Design review of a minibinder against a DsbD N-terminal domain-containing protein

This site posed the problem of gripping a surface made mostly of loops. Rich in glycine, serine and proline, it mixed polar backbone groups, which need new partners when water is displaced, with scattered hydrophobic and charged side chains. The target was a thiol:disulfide interchange protein DsbD N-terminal domain-containing protein from Actinomycetes.

Target sequence: MHRALLAVVAAASLAQGCAAAGASSPSAELSGRLDDSGVTVVAALTTGPDGTRQVRAVFSPQKLGFHLYSMDLPPGGVSGLGVPTTVTVGGSLRAAGSPTADSPVRNLRIEELDVDLPVYPDGPVTIAVPVRRTGNGRAEVVVTYGACSPSSCLAPVRDRVIALVPVGT

Starting 64-residue binder: MKKEYKNLDKFEGMFNVSEEQKKDPKTIEFLDKLEKEAGAITDEDPEKSSEIAIKLYKEYLKKQ

The two are predicted to dock like this:
Amino acid sequence: MHRALLAVVAAASLAQGCAAAGASSPSAELSGRLDDSGVTVVAALTTGPDGTRQVRAVFSPQKLGFHLYSMDLPPGGVSGLGVPTTVTVGGSLRAAGSPTADSPVRNLRIEELDVDLPVYPDGPVTIAVPVRRTGNGRAEVVVTYGACSPSSCLAPVRDRVIALVPVGT
Amino acid sequence: MKKEYKNLDKFEGMFNVSEEQKKDPKTIEFLDKLEKEAGAITDEDPEKSSEIAIKLYKEYLKKQ
């Protein structure tokens, strides 16, 4: 019956393609992915509506209740705690501006140590870096991150290279 | 026997300990415990590894 099929997906088959949800990808020409230490990172070279090119890196903690640290966290952390989330570029890519994040920074209090840590809200955060590309050589994104919950942290990933490849290859 | 830590690089940047601090007996004790109790299980149970590591680091800071 139509209804059984429709109940599964007909009107609600809004989800097919869900490609719109991959908003970072509609204009993306290159992309790469890393799954490590409880975080999925998808990085892409994109062109914005004004013609500017950016690397956009989406850091998505795989479990609920996990967050990432602000890119403005000091490199040594606060009281030695924290791993700043960083995105740099390499190979055929050159940075053309400062990184920006799409999420506000909040203070996470560690009561036992009387410190506040700058973090992004739980869940995904996107960091964008304006770039120029010279030639057709290998385009690379280099990431550092460490995801934490209020009671635990996952192993940090440091200076991990994500090679960007043509979308659809 | 020279102490080599095989599993501490997974905590690099999480607990920033200087090269000078690594010569202090209290810091060496922390690093030894970190390796044995947290580092050794990071692959099997990364959340538990982190809970132990943070507990050990807090204890280390309180001894400073």

All structures and binding outcomes were computed, and none was checked by experiment. Every replacement was in the binder, and each mutant was compared with the reference, the best design up to that point.

The first mutant had valine in place of both Met14 in helix 1 and Asn16 in the following loop. Neither had assignable contacts, because the starting design lacked a reliable pose. The pair was predicted to hinder binding, and no pose emerged to explain why.

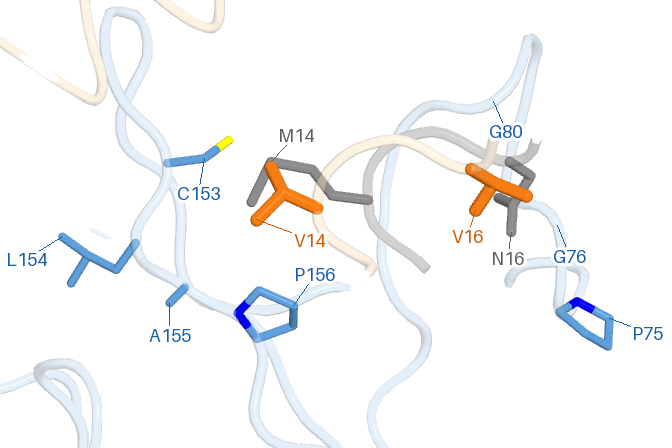
Valine in place of Met14 and Asn16, with old side chains gray, new ones orange, and target residues including Gly80 and Cys153 blue. Throughout, dashed lines are the polar contacts of just the one model drawn; the text follows the consensus of the predictions, so the two can differ.

Methionine in place of Lys10 in helix 1 came with serine in place of Ile54 in helix 4. Predicted binding weakened relative to the reference. Serine may have cost hydrophobic packing, but there were no dependable contacts to check.

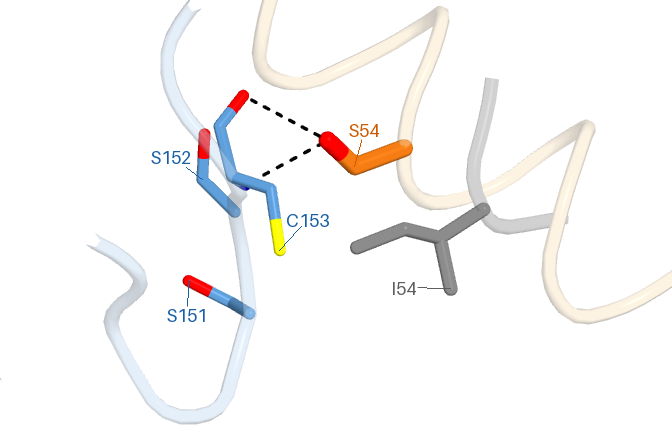
Serine in place of Ile54, with target Ser151, Ser152 and Cys153.

With methionine in place of loop residue Phe15 and valine in place of Ile54, the modelled association seemed to hold. Both positions stayed hydrophobic, the pose stayed uncertain, and the starting design remained the reference.

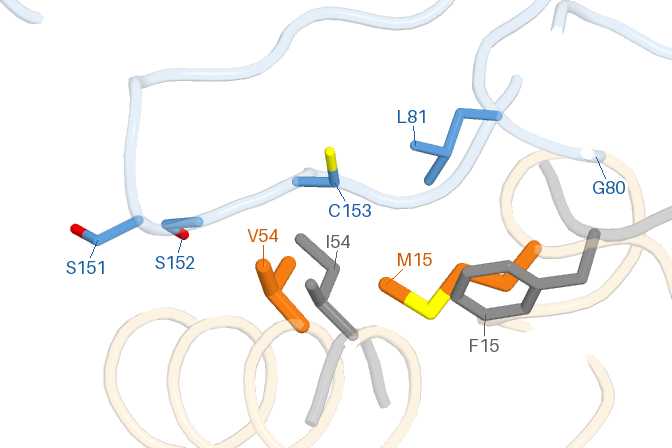
Valine in place of Ile54 and methionine in place of Phe15, with target Leu81 and Cys153.

The next mutant carried glutamate in place of Lys10 and, in helix 4, glutamine in place of Tyr57 and valine in place of Leu61. Its computed interaction was weakened, with no trustworthy geometry to suggest a cause.

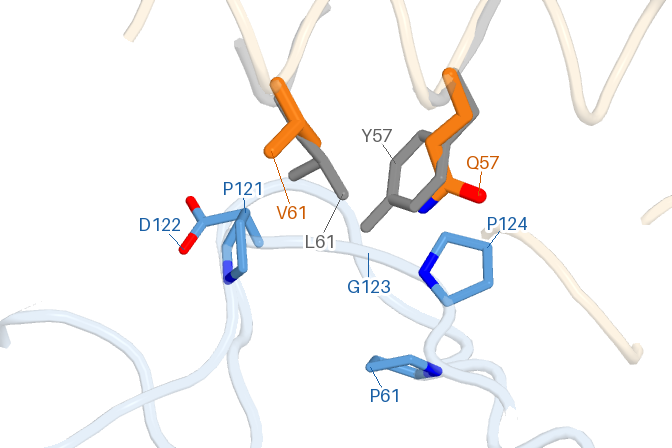
Glutamine in place of Tyr57 and valine in place of Leu61, overlaid in the new pose with target Pro121 and Asp122.

Methionine in place of Gly13 and leucine in place of Met14 altered helix 1, while methionine in place of Glu47 and valine in place of Ser50 altered helix 4. Together they seemed to diminish predicted affinity, and the binder's placement remained unresolved.

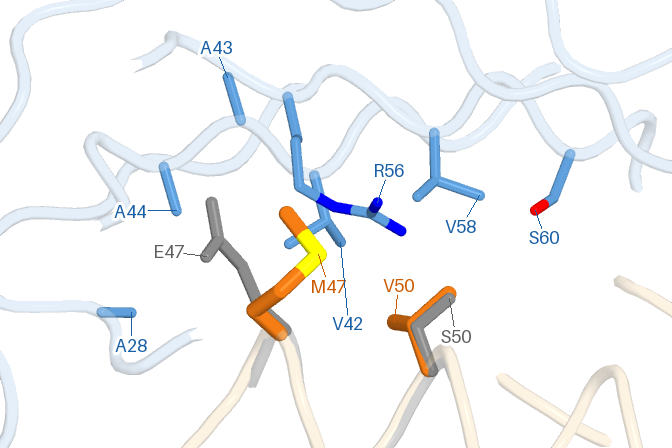
Methionine in place of Glu47 and valine in place of Ser50, overlaid in the new pose with target Val42 and Arg56.

Asparagine in place of Asp9 and glutamate in place of Phe11, both in helix 1, joined tyrosine in place of Asn16. This set was expected to hinder binding. No reliable contacts appeared, though trading an aromatic ring for a charge may have disturbed the fold.

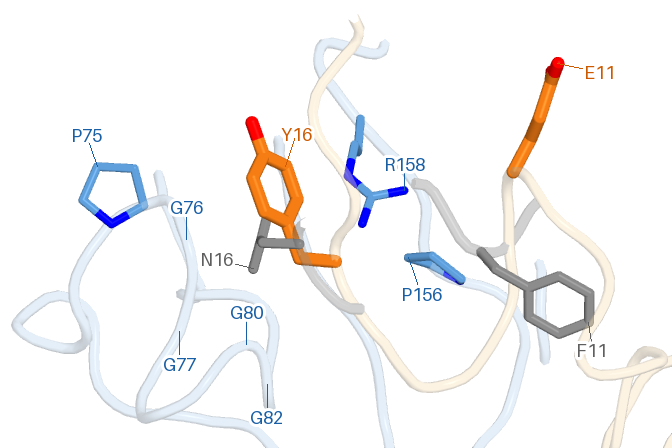
Tyrosine in place of Asn16 and glutamate in place of Phe11, with target Gly76, Pro156 and Arg158.

Methionine in place of Phe15 returned, now with arginine in place of Glu47. Predicted binding fell below the reference, again without a settled pose. The charge reversal was a plausible cause, but Met15 had never been tested alone.

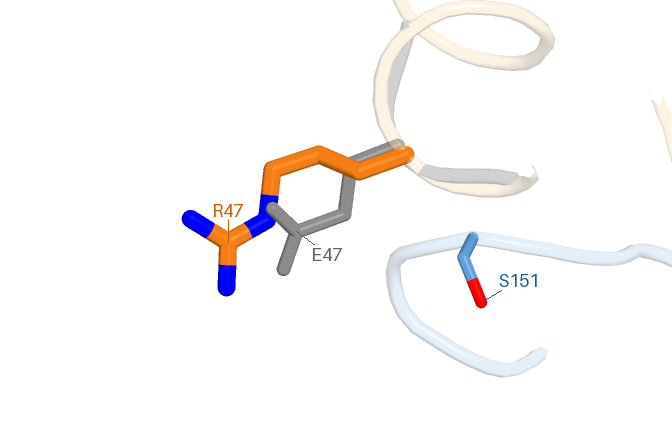
Arginine in place of Glu47, overlaid in the new pose with target Ser151.

With aspartate in place of both Glu12 in helix 1 and Glu47, serine in place of Asn16 and arginine in place of Tyr57, the modelled association seemed to deteriorate. The structure was too uncertain to say why, and the starting design was kept.

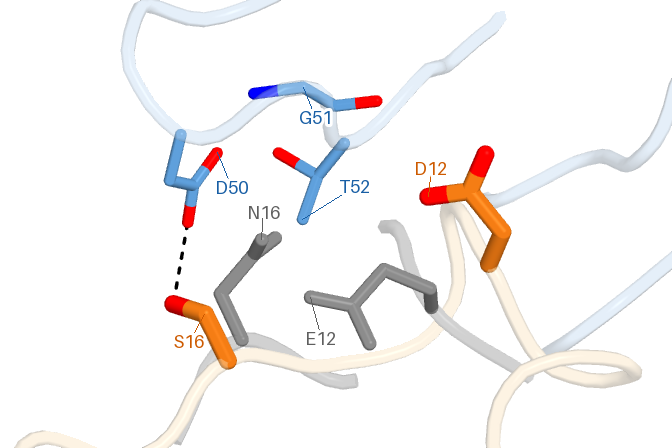
Serine in place of Asn16 and aspartate in place of Glu12, overlaid in the new pose with target Asp50, Gly51 and Thr52.

Another mutant combined proline in place of Asp9, histidine in place of Lys10, phenylalanine in place of Met14 and, in helix 4, lysine in place of Glu51. The predicted interaction was greatly strengthened, and this became the reference.

A defined pose appeared, with Phe14 resting against target Leu81, Ile110 and Cys153 and sharing a backbone hydrogen bond with target Gly82. Pro9 and His10 only grazed the target loop from Cys153 to Pro156, and Lys51 made no lasting contact. The rigid ring probably anchored the binder on this hydrophobic patch, although its contribution was not isolated.

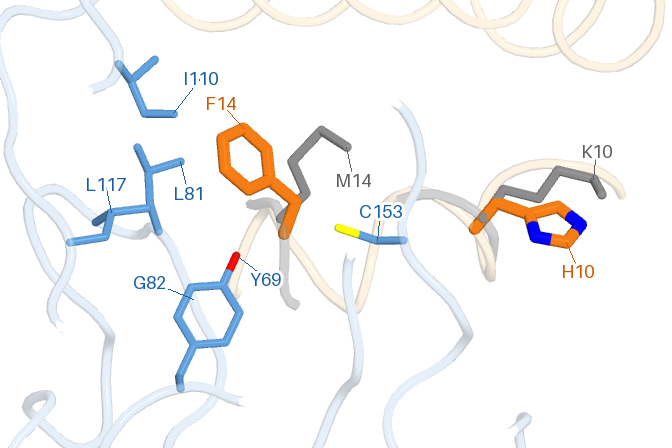
Phenylalanine in place of Met14 and histidine in place of Lys10, overlaid in the new pose with target Leu81, Ile110 and Cys153.

Next came valine in place of Phe14, histidine in place of Phe15, asparagine in place of Tyr57 and valine in place of Lys58. All three aromatics had touched target Leu81. Tyr57 and Lys58 had lain against target Leu113 and hydrogen-bonded to the backbone of target Ser79 and Glu112, respectively. The replacements seemed to diminish predicted affinity sharply. The defined pose vanished, probably because smaller or more polar side chains could neither cover the leucines nor reach the backbone.

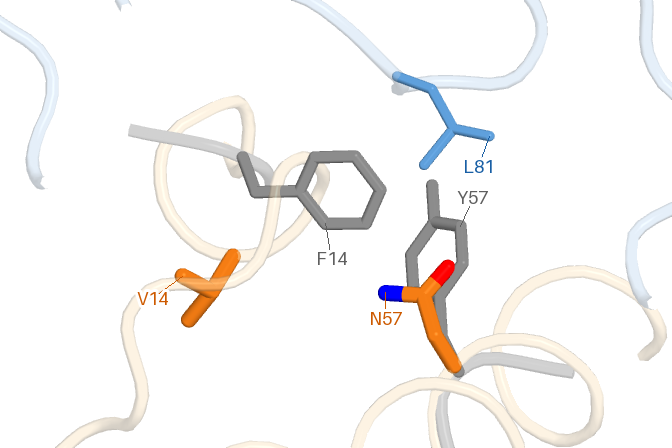
Valine in place of Phe14 and asparagine in place of Tyr57, overlaid in the new pose with target Leu81.

Leucine went in place of both loop residue Val17 and Lys26 in helix 3, neither of which steadily touched the target. The pair was predicted to help binding and was carried forward. Neither leucine made a steady contact, and Phe14 lost its packing against target Ile110, so the contacts did not explain the gain.

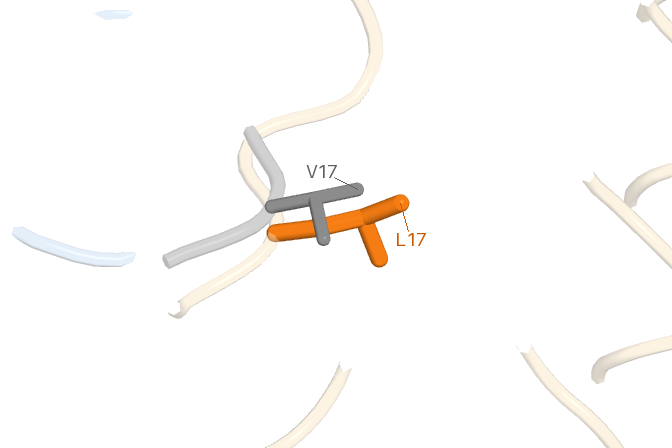
Leucine in place of Val17, with no target residue near enough to draw.

Aspartate in place of Pro9 and methionine in place of Phe14 restored two starting residues. Pro9 had brushed target Ala155, while Phe14 had engaged target Leu81, Gly82 and Cys153. Computed binding weakened relative to the reference. Met14 kept only target Cys153, which Asp9 also grazed, and His10 gained a hydrogen bond to target Ser152. Flexible methionine apparently filled the patch less well than the ring, although a pose survived without Pro9 or Phe14.

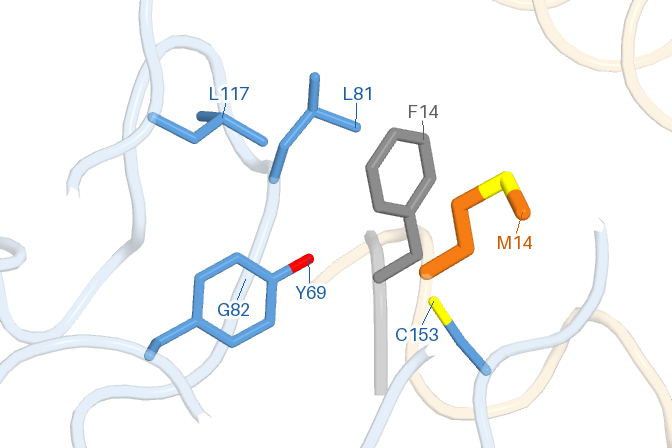
Methionine in place of Phe14, with target Leu81, Gly82 and Cys153.

The following mutant had histidine in place of Asn16, lysine in place of Glu47, glutamate in place of Tyr57 and tyrosine in place of Lys58. Asn16 had touched target Gly76 and hydrogen-bonded to target Arg158 and the backbone of target Pro75, Gly80 and Gly82. Glu47 had skimmed target Ser151, and Tyr57 and Lys58 had held their earlier contacts. The modelled association seemed to deteriorate severely. No reliable pose remained, plausibly because hydrogen bonds that depend on side-chain length and shape were disrupted together.

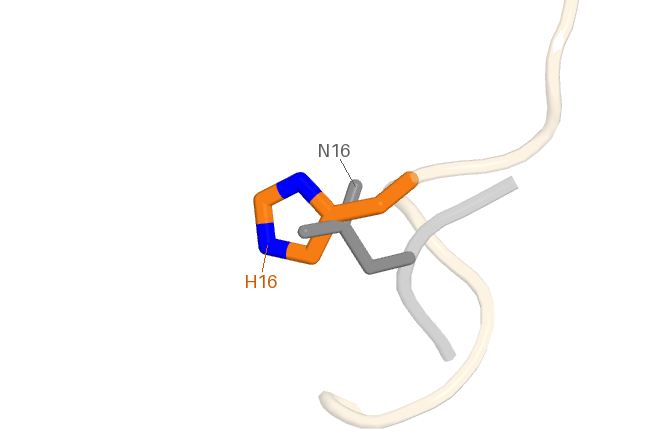
Histidine in place of Asn16, overlaid in the new pose with no target residue near enough to draw.

Lysine in place of His10, isoleucine in place of Gly13 and glutamate in place of Ile54 followed. His10 had grazed target Cys153, Gly13 had lightly met target residues including Tyr69, Val83 and Cys148, and Ile54 had leaned on target Glu112 and Leu113. The predicted interaction was greatly weakened.

The pose shifted, and Phe14 lost its packing and hydrogen bond. Lys10 formed a backbone hydrogen bond with target Cys153, Ile13 met target Leu81, and binder Glu12 engaged target Tyr69 and Cys153. Glu54 lay against target Ile110, Glu112 and Leu113. Bulk at position 13 may have pried Phe14 away, and Glu54 may have been repelled by target Glu112.

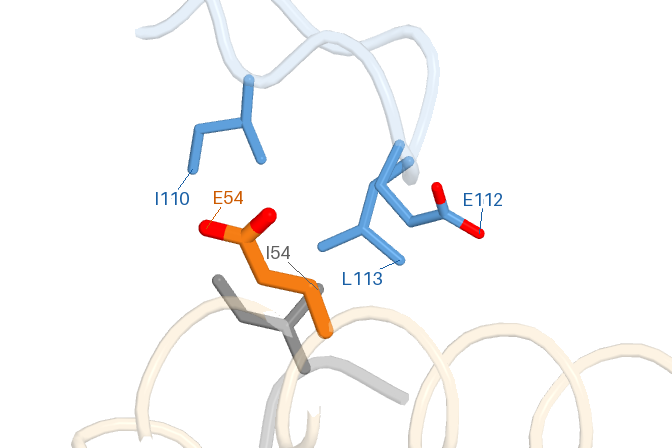
Glutamate in place of Ile54, with target Ile110, Glu112 and Leu113.

Glutamate in place of Lys36 and valine in place of Thr42 changed helix 3 residues without steady target contacts, while alanine in place of Ser50 changed one resting on target Ser151. The set seemed to enhance predicted affinity and became the reference. Ala50 kept that contact, Glu36 and Val42 stayed off the interface, and Phe14 regained target Ile110. Alanine's preference for helices may have steadied the binder, but no single replacement could be credited.

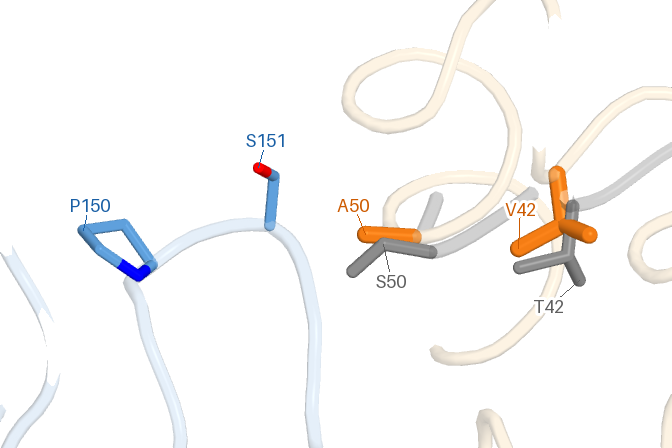
Alanine in place of Ser50 and valine in place of Thr42, with target Pro150 and Ser151.

Another mutant carried leucine in place of His10, methionine in place of Gly13, valine in place of Phe14 and threonine in place of Glu47. His10 and Gly13 had made their light contacts, Phe14 had occupied its hydrophobic patch, and Glu47 had rested on target Ser151. The combination was predicted to hinder binding severely. The pose became undefined, perhaps through crowding at position 13 and loss of the neighbouring ring.

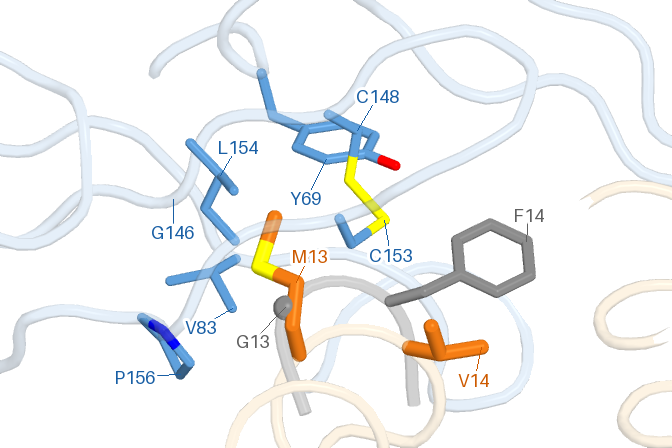
Methionine in place of Gly13 and valine in place of Phe14, with target Tyr69, Val83, Cys148 and Cys153.

The best design therefore carried Pro9, His10, Phe14, Leu17, Leu26, Glu36, Val42, Ala50 and Lys51. It had a confidently modelled interface and far better predicted binding than the start.

Final sequence: MKKEYKNLPHFEGFFNLSEEQKKDPLTIEFLDKLEEEAGAIVDEDPEKSAKIAIKLYKEYLKKQ

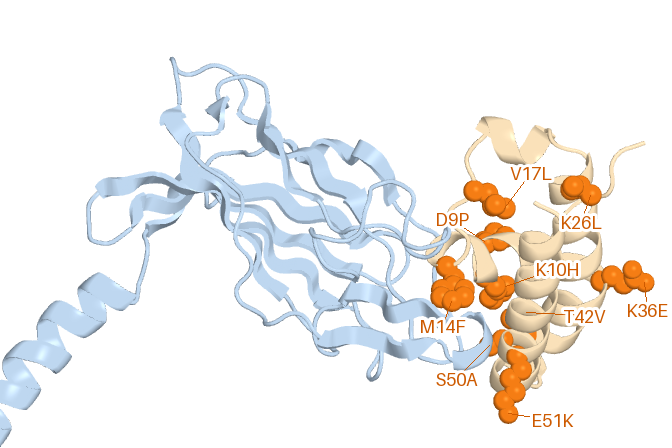
The final complex, with the target pale blue, the binder pale orange and side chains that differ from the start as orange spheres.

The predictions favored an aromatic ring at binder position 14, set against target Leu81, Ile110 and Cys153, with Phe15 also covering that leucine and Asn16 hydrogen-bonding to the target's glycine-rich loop and Arg158. In helix 4, they favored hydrophobic Ile54 beside target Leu113, and Tyr57 and Lys58, long enough both to cover that residue and to bond to the target backbone. Binder Glu47 and a small Ala50 met target Ser151, and binder Glu12 met target Pro156. The predictions disfavored bulk at position 13, valine or methionine at 14, polar residues at 54, and loss of Asn16 or Tyr57, although each of these lessons came from replacements made in combination.